# Tuning a minibinder against a YggN family protein

The starting design is a 65-residue minibinder that lays its first and third helices against a largely helical target, a YggN family protein from Xanthomonadaceae.

Target sequence: MNRKHIAALLLALSPLAAQASVHSEVASDLDQARQEVRTEMAQERAKLDSENLSLDGLHFGKDDKRESAKRESRPKGEITPRGDLLVDGKAVVVDAAQRRQLLDYRTQVIGIAKTGIDAGEHAAMVAIDLTNVSLFRLIVGGMTGSLERRVEASVKRDIEPAVLQICRQLPQLRDSQQALATSVPEFRPYATLDDDDVADCESDIRNDLATR

Starting binder: MKIFFISELKKFYPFILYLAKGSSVEELQKNIDKFEEEYGDDDDGDIFFKLFYKTGQKILDILKK

A model of the two together, with the target as the first chain:
Amino acid sequence: MNRKHIAALLLALSPLAAQASVHSEVASDLDQARQEVRTEMAQERAKLDSENLSLDGLHFGKDDKRESAKRESRPKGEITPRGDLLVDGKAVVVDAAQRRQLLDYRTQVIGIAKTGIDAGEHAAMVAIDLTNVSLFRLIVGGMTGSLERRVEASVKRDIEPAVLQICRQLPQLRDSQQALATSVPEFRPYATLDDDDVADCESDIRNDLATR
Amino acid sequence: MKIFFISELKKFYPFILYLAKGSSVEELQKNIDKFEEEYGDDDDGDIFFKLFYKTGQKILDILKK
């Protein structure tokens, strides 16, 4: 009984098991890639909570190398987890109300950043998932146009709504920047979010995420 | 820590498209190289470029085996 069942399993597994093992190995490797992405993005989210928030890194609207160079010409600004404003590494003297405003602003920016990381993580997952589909369809050959429409659908369904949520947080963020610039004069150079950045956010993202 | 910027979200569609459009390992490698050329070196703290480039390399390594 055991010997004939063992022998039949070994004979059936030799050639077909090799093909199934290769297919299963690719699927397992893709699952591991998903887990690595999740782990790395969890580490990035944790860094947002524990590290100083860089004020030089807030780019809205027209982010090119020329705008980056202009931003680098001003003092390096940071907000610590404890609510200190650092200008070129030196803490600005602030009272308790000003410190609370700095912490509130930091919290708002970190919330937006975490939403962006969530969207980026999801985009990486979509790419990994589409790679698995692409492997099965590469044999057929003529499906590249169908795949592009699938990418469009995935972006519009799964990514665009999460990213557009960021735009809806910008009016409050702009108000916080302006209030903070009034309350803490040393913050004024970093209050760069304007009405056009807020008004254009959704259309700019839709254009950037749209397939045309 | 540098945070991401709204403009960096524009990289999401090109990244997914470059990875999905490849019909061979060679073509996928070319698409990843184009992504790096177009979006790399703009910001050392660019979390999304690092994520996407690393994800592309992971996929490419799996497909080469």
């Amino acid at each position: 009984m055991n010997r004939k069942h063992i022998a039949a399993l070994l004979l059936a597994l030799s050639p077909l098991a090799a093909q199934a093992s290769v297919h299963s190995e690719v699927a397992s490797d893709l699952d591991q890639a998903r887990q690595e992405v999740r782990t790395e993005m969890a580490q990035e989210r944790a860094k947002l909570d524990s590290e100083n928030l860089s004020l030089d890194g807030l780019h809205f609207g027209k982010d090119d190398k020329r705008e980056s160079a202009k931003r680098e010409s001003r003092p390096k600004g940071e907000i610590t987890p404890r609510g200190d404003l650092l200008v070129d590494g030196k803490a600005v003297v602030v009272d308790a109300a000003q410190r609370r405003q700095l912490l509130d602003y930091r919290t708002q920016v970190i919330g937006i950043a975490k939403t962006g990381i969530d969207a980026g993580e999801h985009a990486a997952m979509v790419a990994i998932d589409l790679t698995n589909v692409s492997l099965f369809r590469l044999i057929v050959g003529g499906m590249t146009g169908s795949l592009e429409r699938r990418v469009e659908a995935s972006v519009k369904r799964d990514i665009e709504p999460a990213v557009l949520q960021i735009c809806r947080q910008l009016p409050q963020l702009r108000d916080s920047q302006q209030a903070l610039a009034t309350s803490v004069p040393e913050f004024r150079p970093y209050a760069t979010l304007d009405d056009d950045d807020v008004a254009d956010c959704e259309s700019d993202i839709r254009n950037d995420l749209a397939t045309r | 820590m540098k945070i991401f910027f709204i403009s960096e979200l524009k990289k999401f569609y090109p990244f997914i498209l470059y990875l999905a459009k490849g019909s061979s390992v060679e073509e996928l490698q070319k698409n990843i190289d184009k992504f790096e050329e177009e979006y790399g070196d703009d910001d050392d703290g660019d979390i999304f470029f690092k994520l996407f480039y690393k994800t592309g390399q992971k996929i490419l390594d799996i497909l080469k085996k």

The binder's first helix sets Leu9, Phe12, Tyr13 and Ile16 against a nonpolar surface that includes target Ala123, Val151 and Val163. Its third helix runs from Phe48 to Leu63 along the target's Gly116 to Leu135 stretch, while its N-terminal region reaches the target loop around His59.

Every structure and outcome here is computed, and none reflects a measured affinity. Each round is compared with the parent sequence, meaning the best design so far.

1. Is F48Y expected to enhance or reduce affinity? Neither, and the parent sequence stays. Binder Phe48 lies against target Gly116, Ile117 and Gly120, where the glycines leave room for a flat ring. Tyr48 keeps only the Gly116 contact, and small gains and losses appear elsewhere. The site seems to tolerate the extra hydroxyl without rewarding it.

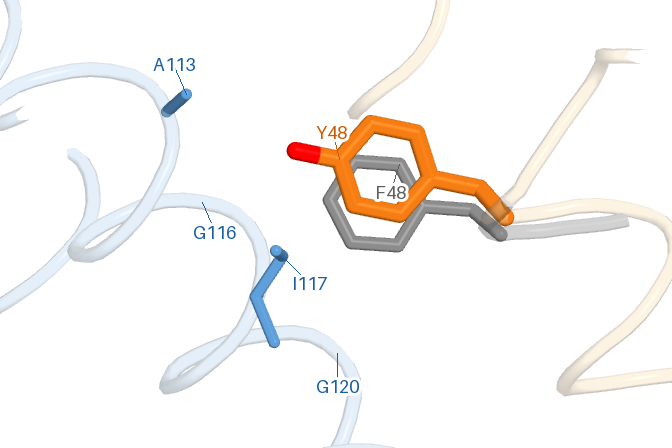
F48Y beside target Ala113, Gly116, Ile117 and Gly120, with the old side chain gray, the new one orange and target residues blue, as in all the close-ups. Here and below, any dashes link polar atoms that lie close in one sampled model; the discussion ignores those that don't recur across predictions.

2. Is predicted binding enhanced by L63D? No, it is greatly diminished. Leu63, near the end of the binder's third helix, rests on target Thr131 and Leu135. With aspartate there, no reliable complex emerges, so there are no new contacts to inspect. A short, charged side chain is probably a poor substitute for leucine against this mostly nonpolar patch.

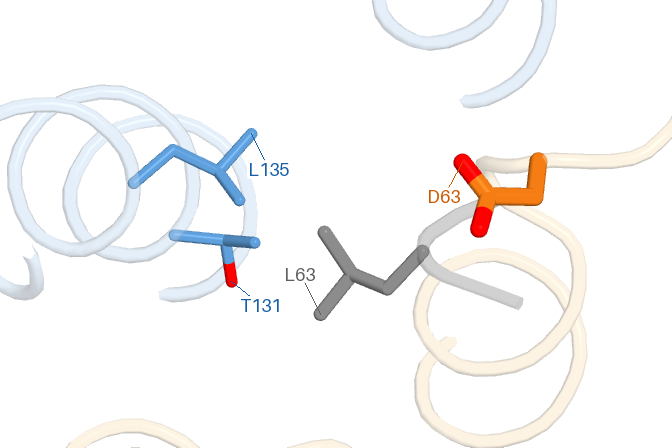
L63D laid onto the earlier design's pose, next to target Thr131 and Leu135.

3. What verdict describes the predicted effect of T55F on binding? Decline, and a steep one. Binder Thr55 sits midway along the third helix, touching target Ile128, and the phenylalanine variant has no trustworthy pose. A larger hydrophobic group can look attractive beside an isoleucine, but the likely problem is a lack of room between the helices.

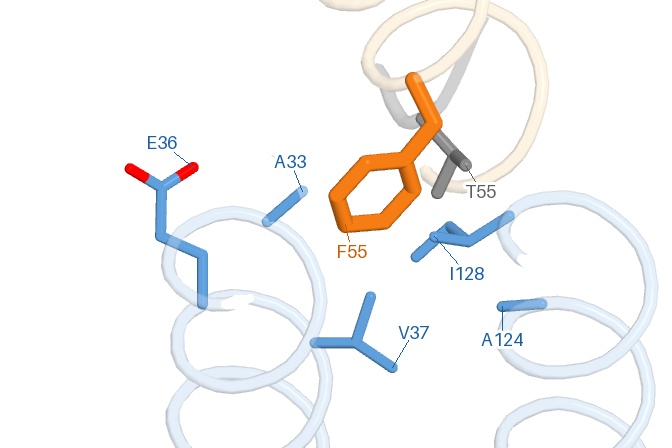
T55F among target Ala33, Glu36, Val37, Ala124 and Ile128.

4. Is I6V bad news for predicted binding? No, it is neither good nor bad, and it is not kept. Binder Ile6 packs against target Phe60 and makes a backbone hydrogen bond with His59. Val6 loses these and touches target Ile205 instead. The slightly smaller branched side chain appears to trade one partner for another at little cost.

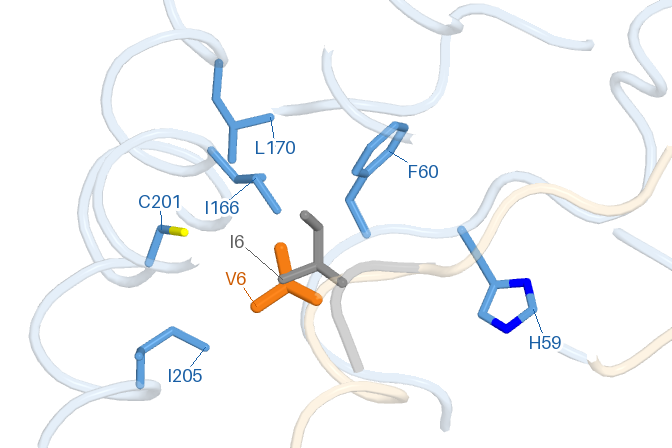
I6V with target His59, Phe60, Ile166 and Ile205.

5. Does S7K favour or disfavour binding in the model? It favours binding, and the variant becomes the parent sequence. Ser7, early in the binder's first helix, contacts target Asp63. Lys7 only grazes that residue in this structure, although its positive charge should suit an acidic neighbour. Further along, binder Lys21 picks up target Leu147, while some N-terminal contacts disappear. Electrostatic attraction is a plausible reason for the gain, but the contacts here do not establish it.

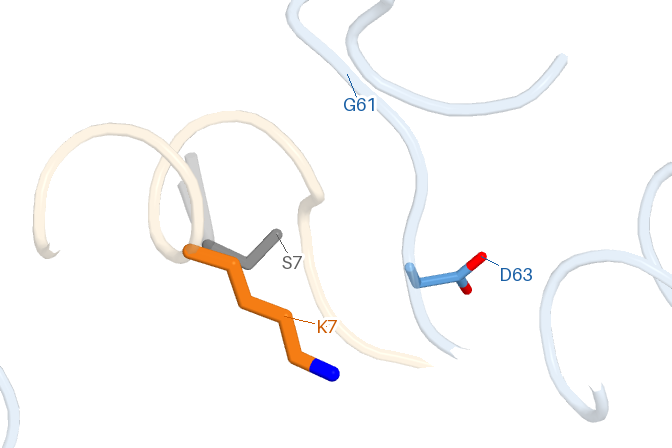
S7K near target Gly61 and Asp63.

6. Does predicted binding rise after D42K? No, it falls. Asp42, in an acidic binder loop, just brushes target Lys62, and Lys42 has no consistent partner. Reversing the charge may turn a weak attraction into repulsion. The variant also gains and loses distant contacts, including the loss of binder Lys21 against target Leu147, so the cause may not be local.

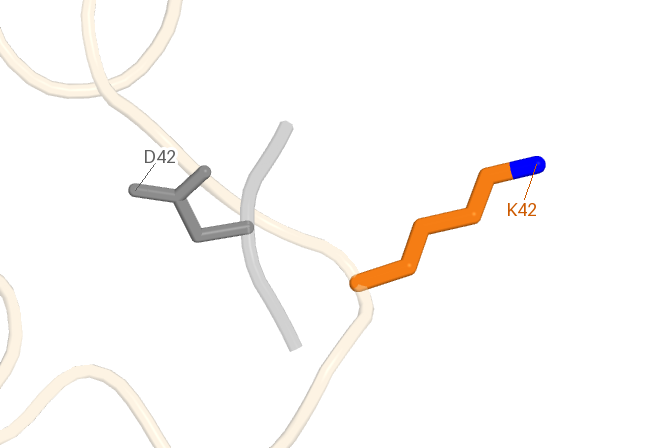
D42K, with the old binder laid onto the new pose and no target residue close enough to draw.

7. Is E8D+F12M+F52L expected to enhance or reduce affinity? It is expected to reduce it. On the binder's first helix, Glu8 reaches target Phe60 and Gly61, which the shorter Asp8 no longer does. Met12 keeps the contacts Phe12 makes with target Ala119, Ala123 and Ile159, but misses Gly120. On the third helix, Leu52 gives up the hold Phe52 has on target Ala123 and Ala124. Lost reach at positions 8 and 52 is a reasonable suspect, though the substitutions cannot be judged separately.

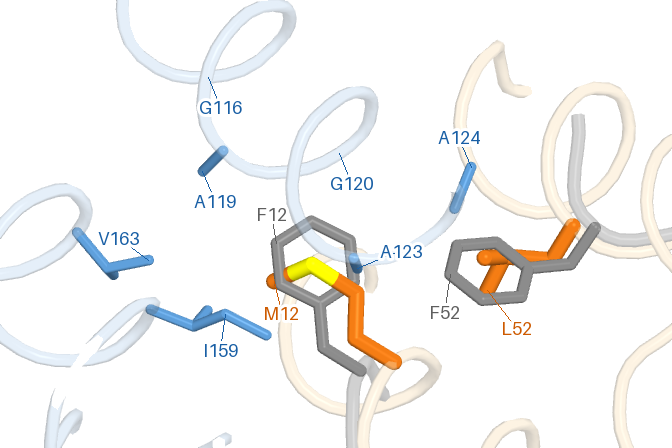
F12M and F52L near target Ala119, Gly120, Ala123, Ala124 and Ile159.

8. Is predicted binding enhanced by L9N? No, it is sharply diminished. Binder Leu9 packs against target Val163, whereas Asn9 hardly reaches it. Binder Leu51 and Phe52 also lose contacts. Asparagine is not much smaller than leucine, but its amide needs hydrogen-bond partners that a valine side chain cannot offer, which probably accounts for the cost.

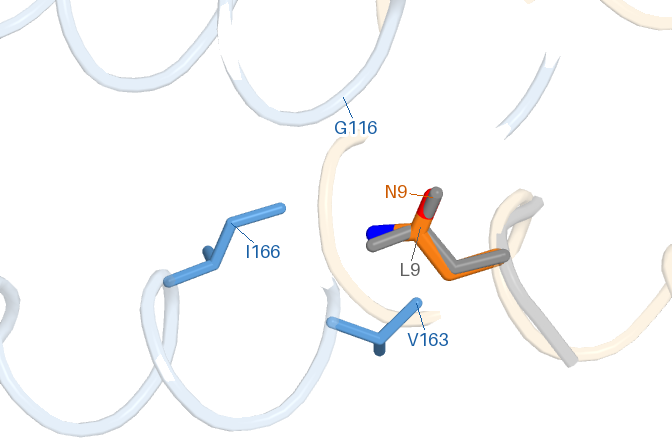
L9N with target Gly116, Val163 and Ile166.

9. What does M1Y+L9D+K21W do to predicted binding? Decline, severe enough that the binder cannot be placed with confidence. In the parent sequence, Met1 only skims the target, Leu9 contacts target Val163, and the loop residue Lys21 lies against target Leu147. Given round 8, a charge at position 9 is a natural suspect, but either new aromatic residue could contribute.

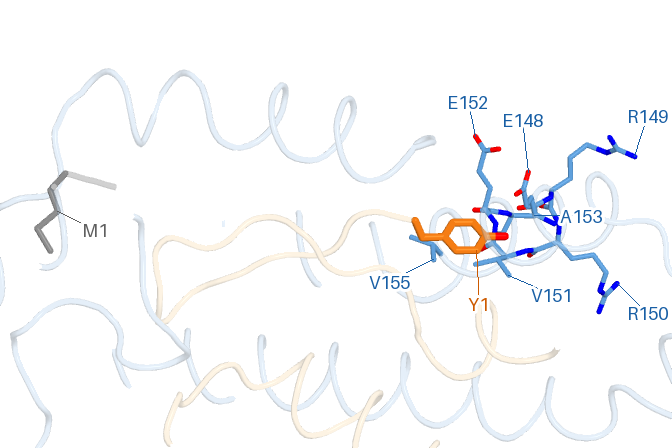
M1Y laid onto the earlier design's pose, with target Glu148, Val151, Glu152 and Val155 among the residues drawn.

10. Is F12Y+F48S+I59N bad news for predicted binding? Yes, very bad news, and again no dependable pose emerges. Binder Phe12 covers target Ala119, Gly120, Ala123 and Ile159, Phe48 meets target Phe60, Gly116 and Gly120, and Ile59 touches target Thr131. Each substitution adds polarity to the binding face, and serine also removes a whole ring. Together they probably undermine the hydrophobic packing, although their individual shares are unknown.

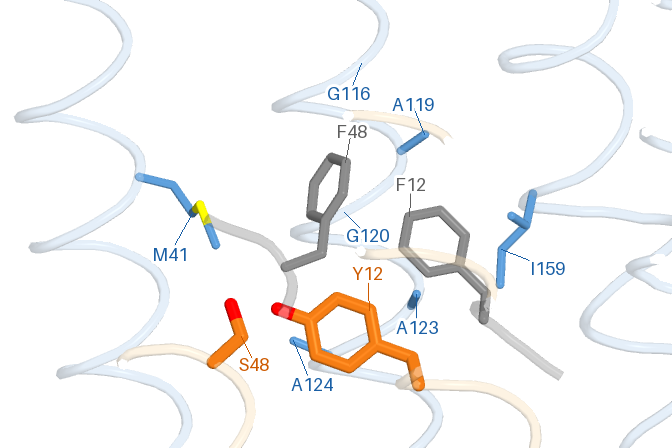
F12Y and F48S near target Gly116, Ala119, Gly120, Ala123 and Ile159.

11. Does S23Y favour or disfavour modelled binding? It strongly disfavours it. Ser23, in the loop after the binder's first helix, makes only a glancing contact with target Arg137, and Tyr23 does no more with Leu138 and Met143. The binder shifts, gaining some contacts but losing those of its Tyr13 with target Val151 and its Lys21 with Leu147. The ring may disturb the seating, though such faint local contacts do not explain so large a drop.

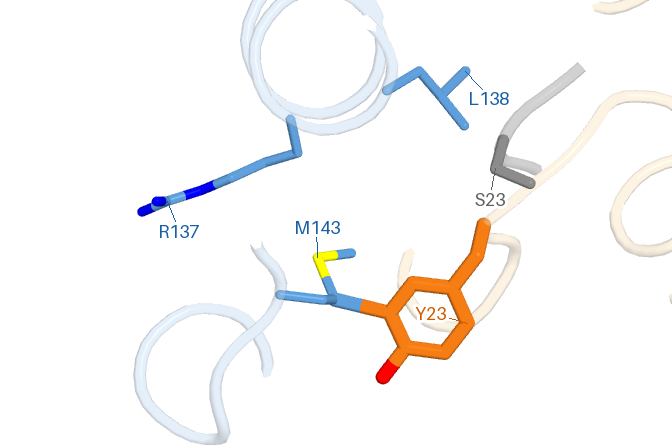
S23Y near target Arg137, Leu138 and Met143.

12. Does predicted binding rise after T55M? No, it falls a long way. Binder Met55 keeps the threonine's contact with target Ile128 and adds Val37. However, the pose moves, and the first helix loses contacts with target Val163, Val151 and Leu130. Together with round 3, this suggests that position 55 needs a compact side chain, since even a flexible larger one seems to unseat the binder.

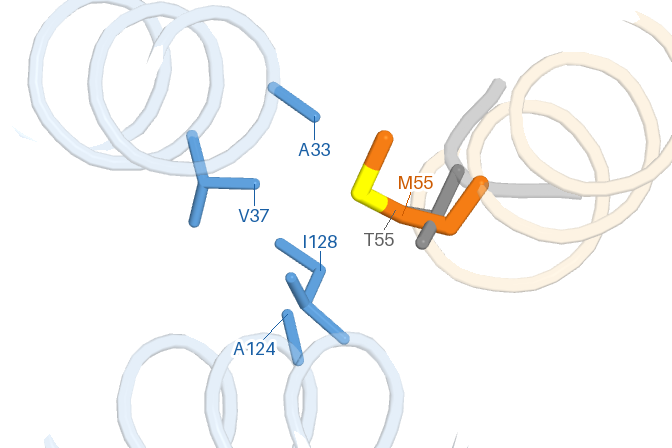
T55M among target Ala33, Val37, Ala124 and Ile128.

13. Is D43Q expected to enhance or reduce affinity? It is expected to reduce it. Neither Asp43 nor Gln43 has a lasting contact with the target, so direct interactions do not explain the result. Elsewhere, contacts are reshuffled much as in round 6. Both rounds remove an aspartate from the same binder loop, hinting that its charge or shape matters.

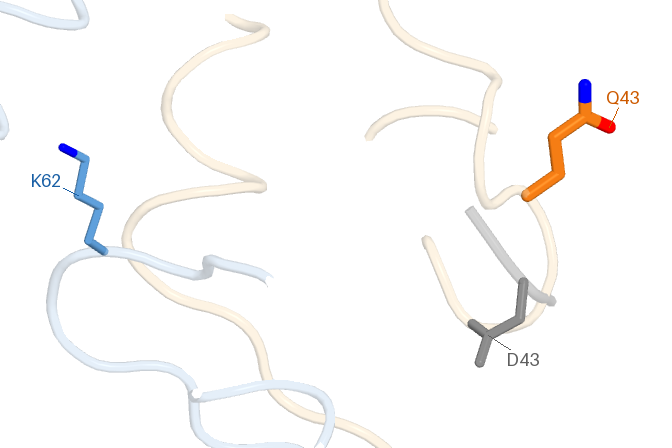
D43Q with target Lys62.

14. Is predicted binding enhanced by Y13N? No, it is heavily diminished. Binder Tyr13 lies against target Val151 and Glu152. Asn13 instead touches target Leu209 and forms hydrogen bonds to the backbone of Leu209 and Ala210. The binder shifts, and its Leu17, Ala20 and Lys21 lose contacts. The new hydrogen bonds apparently cannot replace the broad packing surface of the ring.

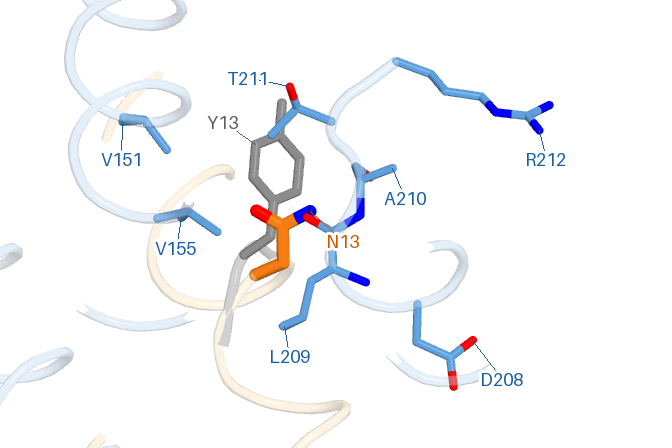
Y13N with target Val151, Val155, Leu209 and Ala210.

15. Which verdict sums up the predicted effect of G22F on binding? Improvement, so it joins S7K in the parent sequence. Gly22, just past the binder's first helix, has no stable contact, whereas Phe22 packs against target Ser134. Binder Leu17 also gains target Val151, and Ile59 gains Ile128. The ring seems to extend the interface into available space, an outcome that the tyrosine one position along did not achieve.

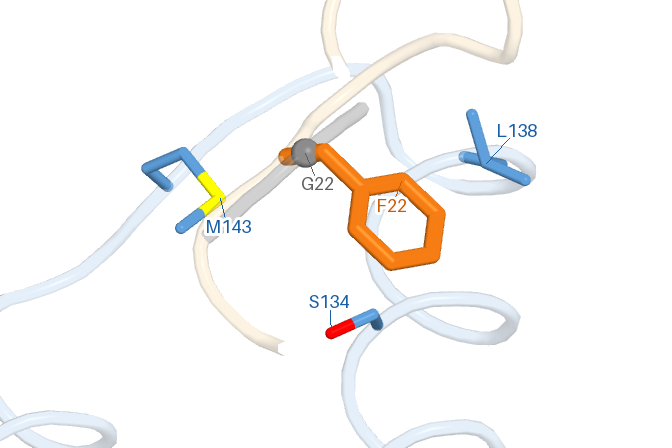
G22F near target Ser134, Leu138 and Met143.

16. Is F4N+F12M+S23E bad news for predicted binding? No, it is good news, and all three substitutions are carried forward. Binder Phe4 contacts target Ile112, Ala113, Gly116 and Ile166. Asn4 instead lies against target His59 and hydrogen-bonds to the backbone of Gly61. The N-terminus rearranges, with binder Ile3 taking over the backbone bond to His59 from Ile6, and Met1 and Phe5 meeting target Leu58. Met12 retains target Ala123 and Ile159, while Glu23 only brushes Leu138 and Thr144. A better fit along the target loop may explain the gain, but no substitution can take sole credit, and F12M was also part of the decline in round 7.

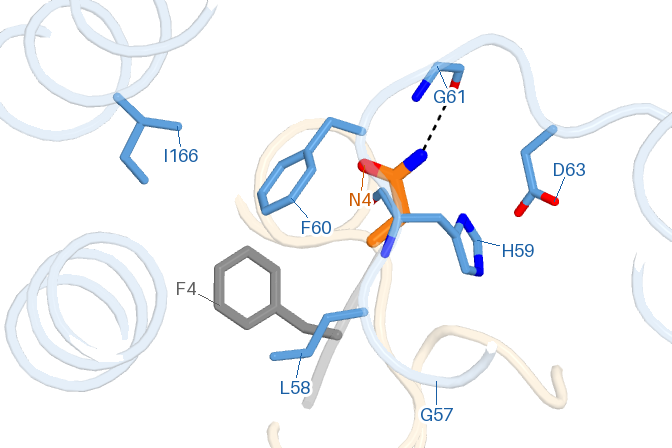
F4N beside target Gly57, Leu58, His59, Phe60 and Gly61.

17. Does F48V favour or disfavour predicted binding? It strongly disfavours it. Binder Phe48 packs against target Ile117 and Gly120, but Val48 makes no persistent contact, and binder Phe5 loses target Gly116 and Ile117. Since tyrosine was tolerated in round 1, this position seems to need the reach of a ring as well as nonpolar character.

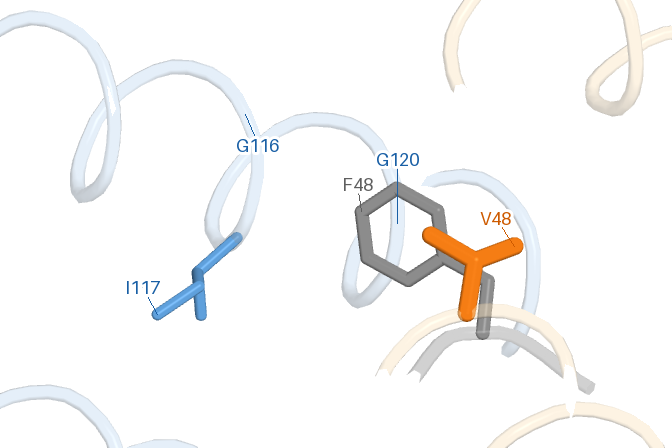
F48V facing target Gly116, Ile117 and Gly120.

The best design overall comes from round 16 and carries F4N+S7K+F12M+G22F+S23E. It has a confidently modelled interface and is predicted to bind far better than the starting design.

Final binder: MKINFIKELKKMYPFILYLAKFESVEELQKNIDKFEEEYGDDDDGDIFFKLFYKTGQKILDILKK

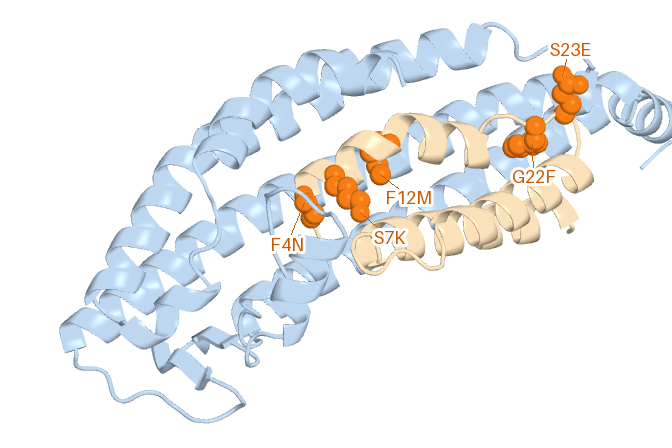
The whole final complex, with the target pale blue, the binder pale orange and the side chains that differ from the start as orange spheres.

So what does this target want? The predictions favor a largely hydrophobic face across both binding helices. On the binder, that means leucine at position 9 against target Val163, an aromatic residue at 13 over Val151, a ring at 48 over the glycine-rich helix surface, and leucine at 63 against Leu135. Position 55 does best with its compact threonine, while position 6 accepts isoleucine or valine.

At the edges, the predictions favor phenylalanine at binder position 22 and lysine at 7, which forms a salt bridge with target Asp63 in the final model. Asn4, Met12 and Glu23 are supported only as a set, with the N-terminus pairing along target Gly57 to Gly61. The changes to avoid are short polar or charged side chains at binder positions 9, 13 and 63, a small residue at 48, extra bulk at 55, tyrosine at 23, and replacing the loop aspartates at 42 and 43 with lysine and glutamine, respectively.